Side-chain replacements in a minibinder against a Pseudomonas ABC-three component system protein

The target was an ABC-three component system protein from Pseudomonas, or possibly one domain of it. Its binding site was a mostly helical surface combining aromatic and aliphatic side chains with glutamines and charged residues.

Target sequence: MNKIAINNSDVKGPIIGGDQNNVTYVVAAAPDPSVIRAGLDRIGALSEEDEEFKDFIDLFNSYLNDRAGRPIIGLKQKLLNGDREDLVDEAIEHKDRFAKIAAKAQLSPRRQYIYFYILQKIKAAFDGQIRPLIKAGALAENIDQSIYHNIVNSIFSEVNSVDISIDQHLIYGMLYFLTGKCHLVWEV

Starting binder sequence: SLSDISPNRRKLNFLFIMMVADRALRDMSEERKREVAEATLDALIDRGIDPEKSYDILMENAQ

Structure prediction before any mutation:
């Protein structure tokens, strides 16, 4: 019996933090596709002249362009600056795959909305859960596991039933796209 | 006519082509990327080209 370790009696309950240990793991909510389905229904019902449809385009445009006020240095250099040279080759591969698949979404408002939905969720989750770990000096392994659990698998579980072509590697590709556009900050 | 696609709809599709062009044509100037993306969008809308071929058309227009 390890009486000095807190884990034998005090850590039976909720897991706090990321996905590597109890401090860094957050209990994920059950997937709820109703949110993305409601958004798809709403976009499909809008007239193209509606201000709400124009607002959607403007917000989407903001994710597709470089983040204002940040240096435009590309995906590889962003990862190098974050001390993540180990990710560079895989990130480029995933981003290249994403570009080819996204090209097929032309003239499909449904798929275009799905990509927007995922991009904004990646941004929100990265800023809310990953950025603090990076700033706190968390180990790369803990950052990677948190990205997998709180971003990639979480979003996959939510949206795969809506569009089976959305797999986990595509979500990684979208995350690396946002990295290359300087929306996601990997450096301390 | 095909040229009657709404400006908002055209803008949304242009953003998607630019997302593809940004990575696929990363060695080109931003102005050249936009030219290629516009030509690709024109092909898709005006000639009814299958969106499955968008990447190939974009690469052809870049040559």
């Amino acid at each position: 019996m390890n009486k000095i370790a807190i884990n034998n009696s005090d850590v039976k309950g909720p897991i706090i933090g990321g996905d590597q240990n109890n401090v860094t793991y957050v209990v994920a909510a059950a997937p709820d596709p109703s949110v993305i389905r409601a958004g798809l229904d709403r976009i499909g019902a809008l007239s193209e002249e509606d201000e709400e449809f124009k607002d959607f385009i403007d917000l989407f445009n903001s994710y597709l362009n470089d983040r204002a006020g940040r240096p435009i240095i590309g995906l590889k250099q962003k990862l190098l600056n974050g001390d993540r040279e180990d990710l560079v080759d895989e990130a480029i591969e995933h981003k290249d795959r994403f570009a080819k698949i996204a090209a097929k979404a032309q003239l499909s408002p449904r798929r275009q909305y799905i990509y927007f939905y995922i991009l904004q969720k990646i941004k929100a989750a990265f800023d809310g859960q990953i950025r603090p770990l990076i700033k706190a000096g968390a180990l790369a392994e803990n950052i990677d596991q948190s990205i997998y659990h709180n971003i990639v698998n979480s979003i996959f579980s939510e949206v795969n039933s809506v569009d089976i072509s959305i797999d986990q590697h595509l979500i990684y590709g979208m995350l690396y796209f946002l990295t290359g556009k300087c929306h996601l900050v990997w450096e301390v | 006519s095909l040229s009657d696609i709404s400006p908002n709809r055209r803008k949304l599709n242009f953003l998607f082509i630019m997302m593809v062009a940004d990575r696929a044509l990363r060695d080109m100037s931003e102005e050249r990327k936009r030219e290629v993306a516009e030509a690709t969008l024109d092909a898709l809308i005006d000639r009814g080209i299958d969106p499955e071929k968008s990447y190939d058309i974009l690469m052809e227009n870049a040559q």

The 63-residue minibinder met this site mainly through helix 1, with further contacts from helices 2 and 3. All structures and binding effects described here were computed, not measured.

(1) According to the structural model, changing binder asparagine 13 to glutamate greatly decreased binding. In the starting design, this helix 1 residue lay against target Leu107 and formed hydrogen bonds to its backbone and to target Gln112. The mutant could not be placed reliably on the target. A glutamate side chain cannot donate hydrogen bonds as an amide does, and its charge may have been costly to bury.

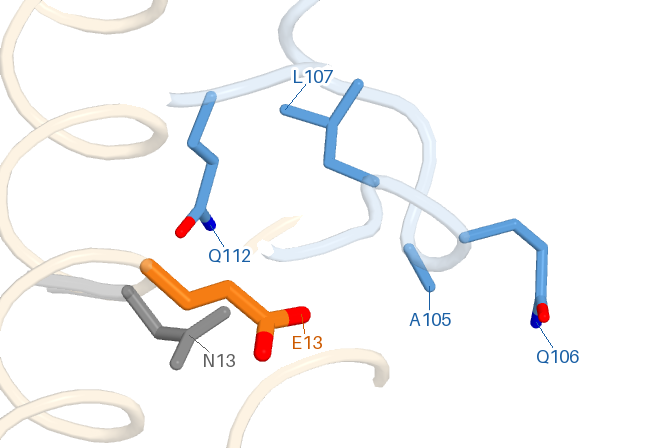
Binder asparagine 13 (gray) to glutamate (orange), with target Ala105, Gln106, Leu107 and Gln112 in blue. Only one of the repeated predictions is pictured each time, with dashes for its possible hydrogen bonds; the discussion ignores those that don't recur across predictions.

(2) Changing binder asparagine 13 to valine was predicted to make binding weaker than in the starting design. No dependable bound arrangement emerged. Valine is uncharged and close to asparagine in size, so the likely cost was the loss of side-chain hydrogen bonding to target Leu107 and Gln112.

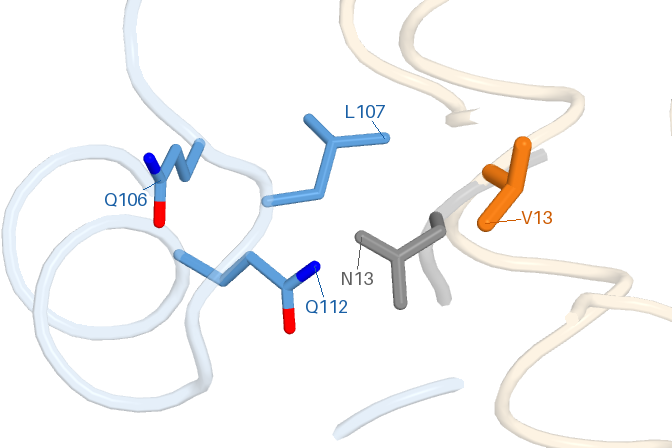
Binder asparagine 13 to valine, with target Gln106, Leu107 and Gln112.

(3) The binder was changed at isoleucine 45, to glutamate, and predicted binding was impaired. Ile45, in helix 2, had only grazed target Leu107, and the mutant's position on the target was uncertain. So light a contact did not explain the result, although a charge may have disturbed the binder's own packing. The starting design was retained.

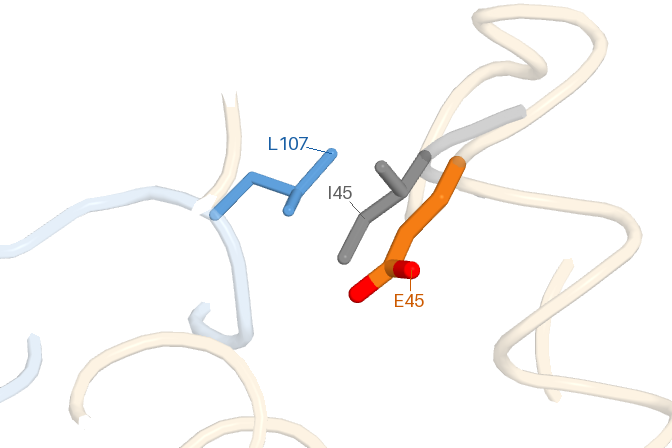
Binder isoleucine 45 to glutamate, with target Leu107.

(4) Changing binder isoleucine 17 to leucine appeared to leave modelled affinity higher. Both side chains rested against target Gln106 from helix 1. Elsewhere, binder Asn8 gained a hydrogen bond to target Asp58, and binder Leu12 gained packing and a backbone hydrogen bond with target Asn61. Binder Ser6 and Asn8 lost their hydrogen bonds to target Glu48. Leucine generally suits a helix better than the β-branched isoleucine, which may have helped, but the contacts gave no clear cause. This mutant became the best design so far, and Leu17 was carried forward.

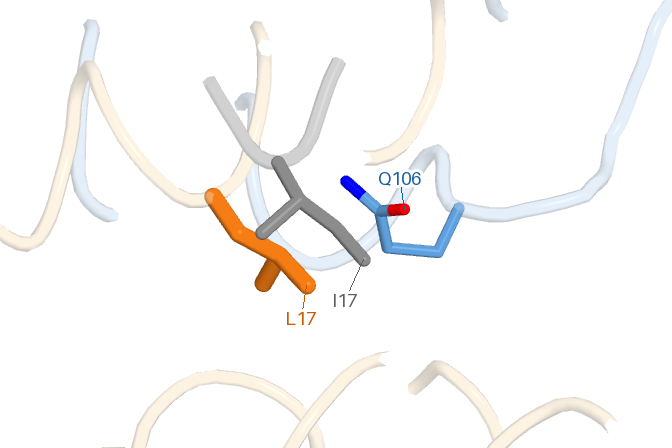
Binder isoleucine 17 to leucine, with target Gln106.

(5) Following the change of binder proline 51 to tyrosine, computed affinity fell sharply relative to the best design so far. Pro51, in helix 3, had lain against target Gln106, whereas the mutant yielded no trustworthy complex. The aromatic ring may have fitted poorly, or proline's constraint on the backbone may have been needed.

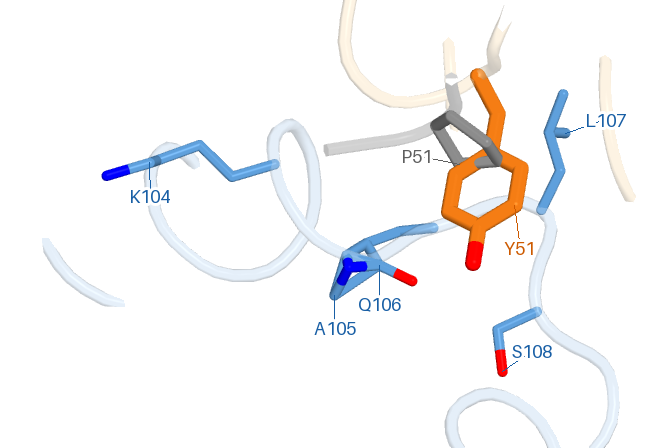
Binder proline 51 to tyrosine, with target residues Lys104 through Ser108.

(6) In the structural model, changing binder leucine 44 to threonine greatly decreased binding. Leu44, in helix 2, had packed against target Gln106, and threonine kept that contact while adding a hydrogen bond to it. Hydrogen bonds from the binder to target Glu48 returned, and those to target Asp58 and Asn61 disappeared. The new polar contact probably could not repay the loss of leucine's nonpolar bulk and helical preference.

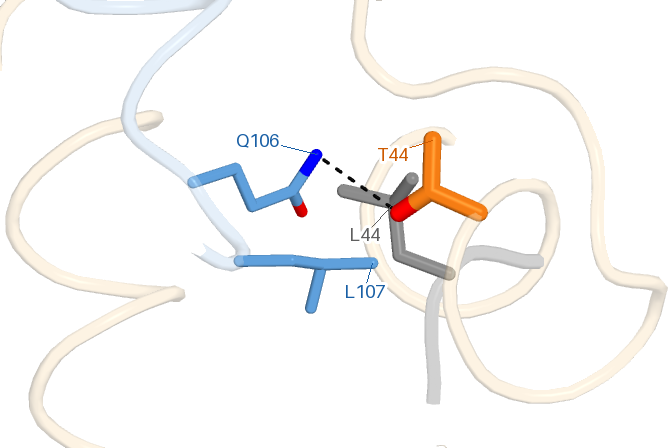
Binder leucine 44 to threonine, with target Gln106 and Leu107.

(7) The prediction for binder leucine 17 to glutamate was much weaker binding. Leu17 had rested on target Gln106, and with glutamate the binding geometry was unresolved. Although glutamate can accept a hydrogen bond from glutamine, this position appeared to prefer a nonpolar side chain, as both leucine and isoleucine fared better.

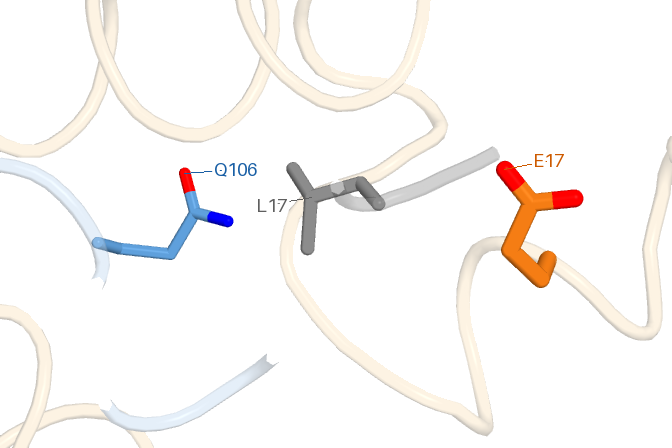
Binder leucine 17 to glutamate, with target Gln106 and the mutant overlaid on the earlier design's pose.

(8) The binder was changed at glutamate 52, to alanine, with essentially no net effect on predicted binding. Glu52, in helix 3, had lain along target Lys104, which alanine scarcely reached, so that contact seemed to contribute little. The binder again exchanged its hydrogen bonds to target Asp58 and Asn61 for bonds to target Glu48, suggesting that this rearrangement did not itself decide outcomes. Glu52 was retained.

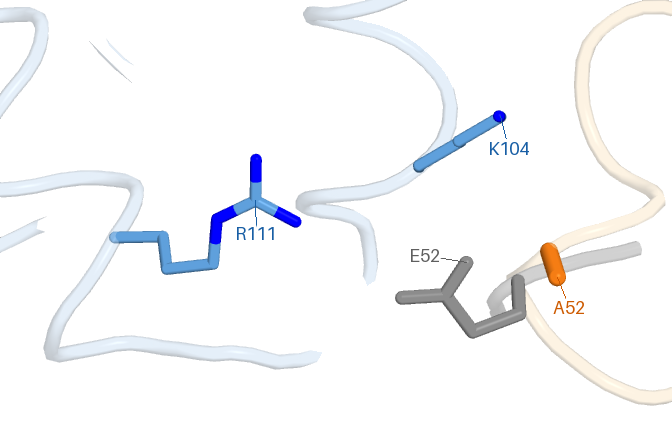
Binder glutamate 52 to alanine, with target Lys104 and Arg111.

(9) Changing binder tyrosine 55 to alanine seemed to leave computed affinity far lower. Tyr55 had extended from helix 3 to pack against target Lys100, and the mutant had no well-defined placement. An aromatic ring can cover the aliphatic stretch of a lysine, and a methyl group presumably offered too little surface to do the same.

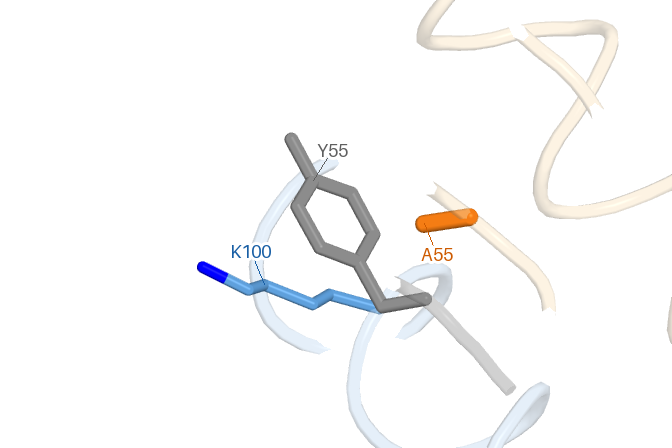
Binder tyrosine 55 to alanine, with target Lys100.

(10) After the change of binder proline 51 to serine, predicted affinity decreased greatly against the best design so far. Serine preserved the contact with target Gln106. Farther away, binder Asn8 and Arg9 gained packing with target Lys54 and Pro109, respectively, while hydrogen bonds to target Asp58 and Asn61 were lost. These shifts did not readily account for the loss. Since both a small and a large replacement fared badly, proline's rigid ring was probably the useful feature.

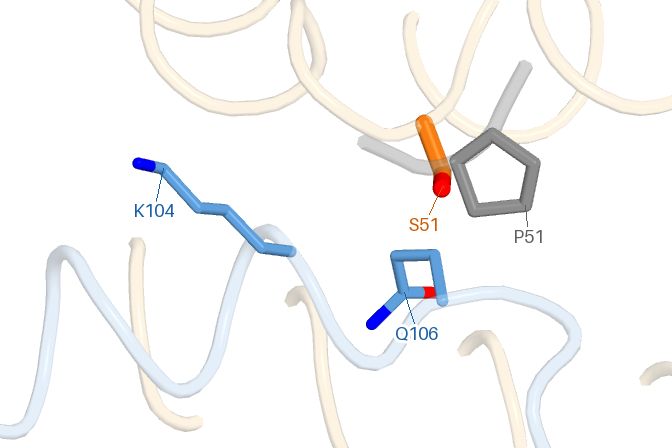
Binder proline 51 to serine, with target Lys104 and Gln106.

(11) According to the model, changing binder asparagine 13 to isoleucine decreased binding severely. In the best design so far, Asn13 touched target Gln106 and Leu107, bonding through its backbone to Gln106 and through its side chain to target Gln112 and the Leu107 backbone. No reliable complex was obtained with isoleucine, which, like valine, presumably left the side chain's polar partners unsatisfied.

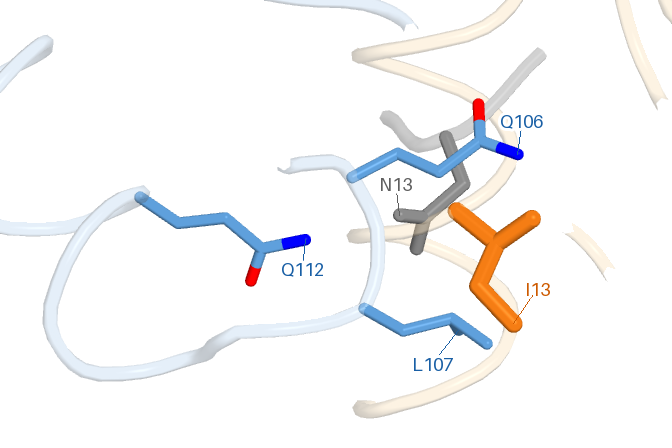
Binder asparagine 13 to isoleucine, with target Gln106, Leu107 and Gln112.

(12) Changing binder asparagine 8 to tyrosine was predicted to make binding much weaker. This helix 1 position gave up a hydrogen bond to target Asp58 and instead packed against target Phe53 and Ile57. Binder Leu12 and Phe16 gained packing with target Gln112 and Ala105, but the backbones of binder Leu12 and Asn13 lost hydrogen bonds to target Asn61 and Gln106. Although the ring found nonpolar partners, its bulk may have shifted the helix unfavorably.

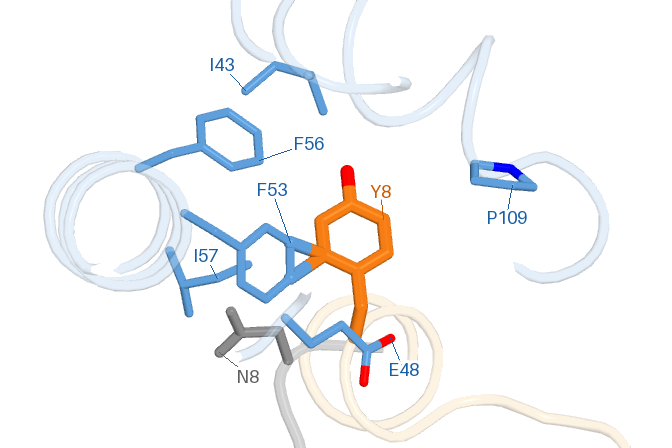
Binder asparagine 8 to tyrosine, with target Glu48, Phe53, Phe56 and Ile57 among the residues drawn and the old binder overlaid on the new pose.

(13) The binder was changed at leucine 12, to lysine, and a large impairment of modelled binding followed. Leu12, in helix 1, had nestled among target Ile57, Phe60, Asn61 and Leu64, with a backbone hydrogen bond to Asn61. The mutant could not be positioned with confidence. This largely hydrophobic patch probably offered little compensation for removing a charged amine from water.

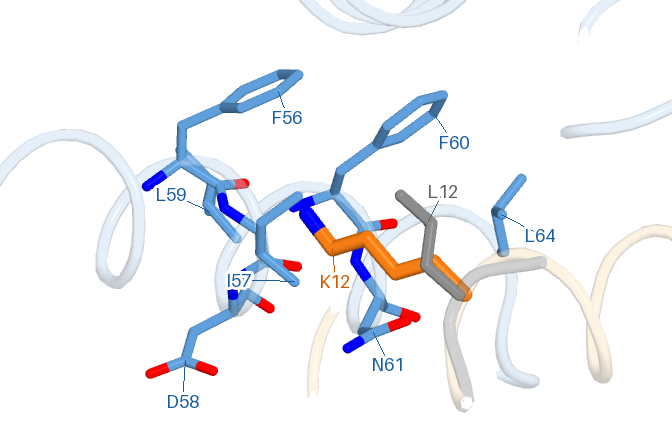
Binder leucine 12 to lysine, with target Phe56 through Asn61 and Leu64, and the mutant overlaid on the earlier design's pose.

(14) Changing binder asparagine 13 to methionine appeared to leave predicted affinity much lower. How the mutant would sit on the target remained unclear. Methionine is flexible, unbranched and comfortable in helices, so β-branching alone was unlikely to explain the losses at this position. The missing amide, suited to target Gln112 and the target Leu107 backbone, was a more consistent explanation.

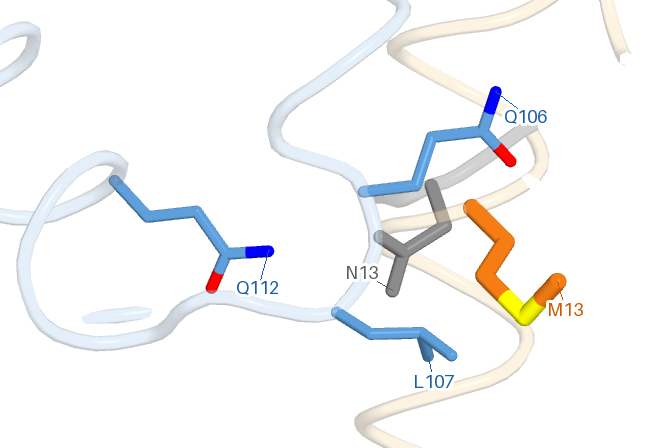
Binder asparagine 13 to methionine, with target Gln106, Leu107 and Gln112.

(15) Following the change of binder phenylalanine 16 to tyrosine, computed affinity dropped far below that of the best design so far. Phe16 had projected from helix 1 among target Phe60, Leu64, Ala102 and Gln112, and the mutant gave no dependable bound structure. Tyrosine adds only a hydroxyl, suggesting that this pocket lacked either room or a well-placed polar partner for it.

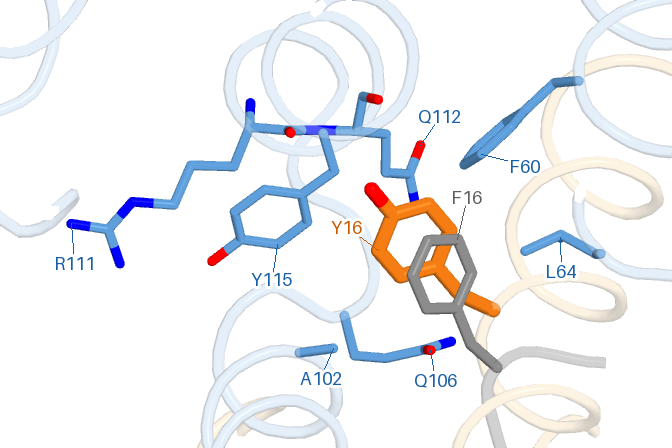
Binder phenylalanine 16 to tyrosine, with target residues including Phe60, Leu64, Ala102, Gln112 and Tyr115.

(16) The structural model indicated that changing binder asparagine 13 to threonine greatly decreased binding. The mutant's placement was too uncertain to assign contacts. Threonine can form hydrogen bonds, but its short side chain probably could not bridge target Gln112 and the target Leu107 backbone as the amide had. Polarity alone thus seemed insufficient.

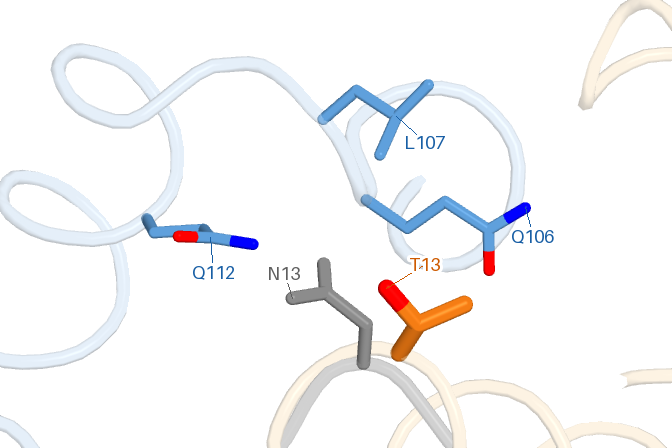
Binder asparagine 13 to threonine, with target Gln106, Leu107 and Gln112.

(17) Changing binder arginine 23 to alanine was predicted to make binding much stronger. Arg23, in helix 1, had formed a salt bridge with target Asp96. Alanine gave this up, packed against target Phe98, Ala99 and Phe177, and made a backbone hydrogen bond to target Lys95. Elsewhere, the binder again traded hydrogen bonds to target Asp58 and Asn61 for bonds to target Glu48. The small side chain probably let the helix settle onto the nonpolar patch. It may also have relieved repulsion from target Lys95, which lay near Arg23 in the starting design. This replacement was kept.

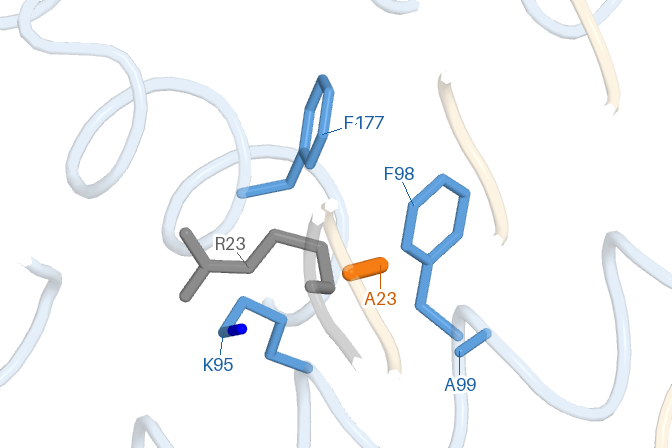
Binder arginine 23 to alanine, with target Lys95, Phe98, Ala99 and Phe177 and the old binder overlaid on the new pose.

The best design overall was mutant 17, which combined isoleucine 17 to leucine with arginine 23 to alanine. Its predicted binding was far better than that of the starting design, and its interface was modelled with confidence.

Final binder sequence: SLSDISPNRRKLNFLFLMMVADAALRDMSEERKREVAEATLDALIDRGIDPEKSYDILMENAQ

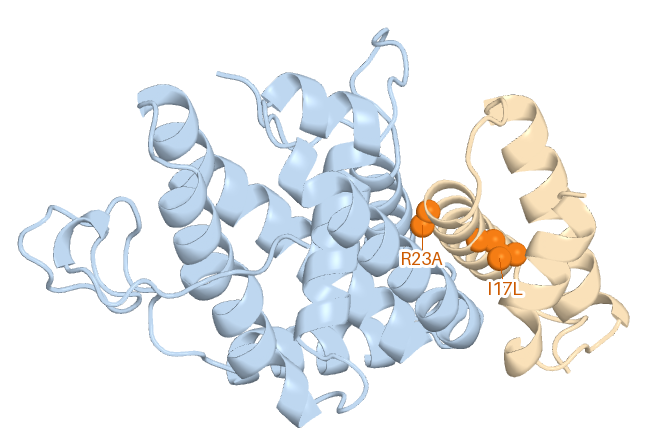
The final complex, with the target in pale blue, the binder in pale orange and the replaced binder side chains, Leu17 and Ala23, as orange spheres.

Taken together, the predictions favored a closely fitted nonpolar face on binder helix 1. This meant leucine at position 12 against target Ile57 and Phe60, phenylalanine at 16 against target Phe60 and Ala102, and leucine at 17 against target Gln106. At binder position 23, a small alanine against target Phe98, Ala99 and Phe177 was preferred to a salt-bridging arginine; in the final model, binder Arg26 paired with target Asp96 instead. Binder Leu15, Met19 and Val20 extended this face but were not varied.

The favored polar residues were binder Asn13, which outperformed every replacement tried and kept its hydrogen bond to target Gln112 in the final model, and Asn8, which was preferred to tyrosine. On the binder's other helices, the predictions favored aliphatic Leu44 and Ile45 and rigid Pro51 around target Gln106 and Leu107, with aromatic Tyr55 over target Lys100, while binder position 52 tolerated alanine. They argued against charges at binder positions 12, 13, 17 and 45, extra bulk at 8, a ring hydroxyl at 16, and smaller side chains at 44 or 55.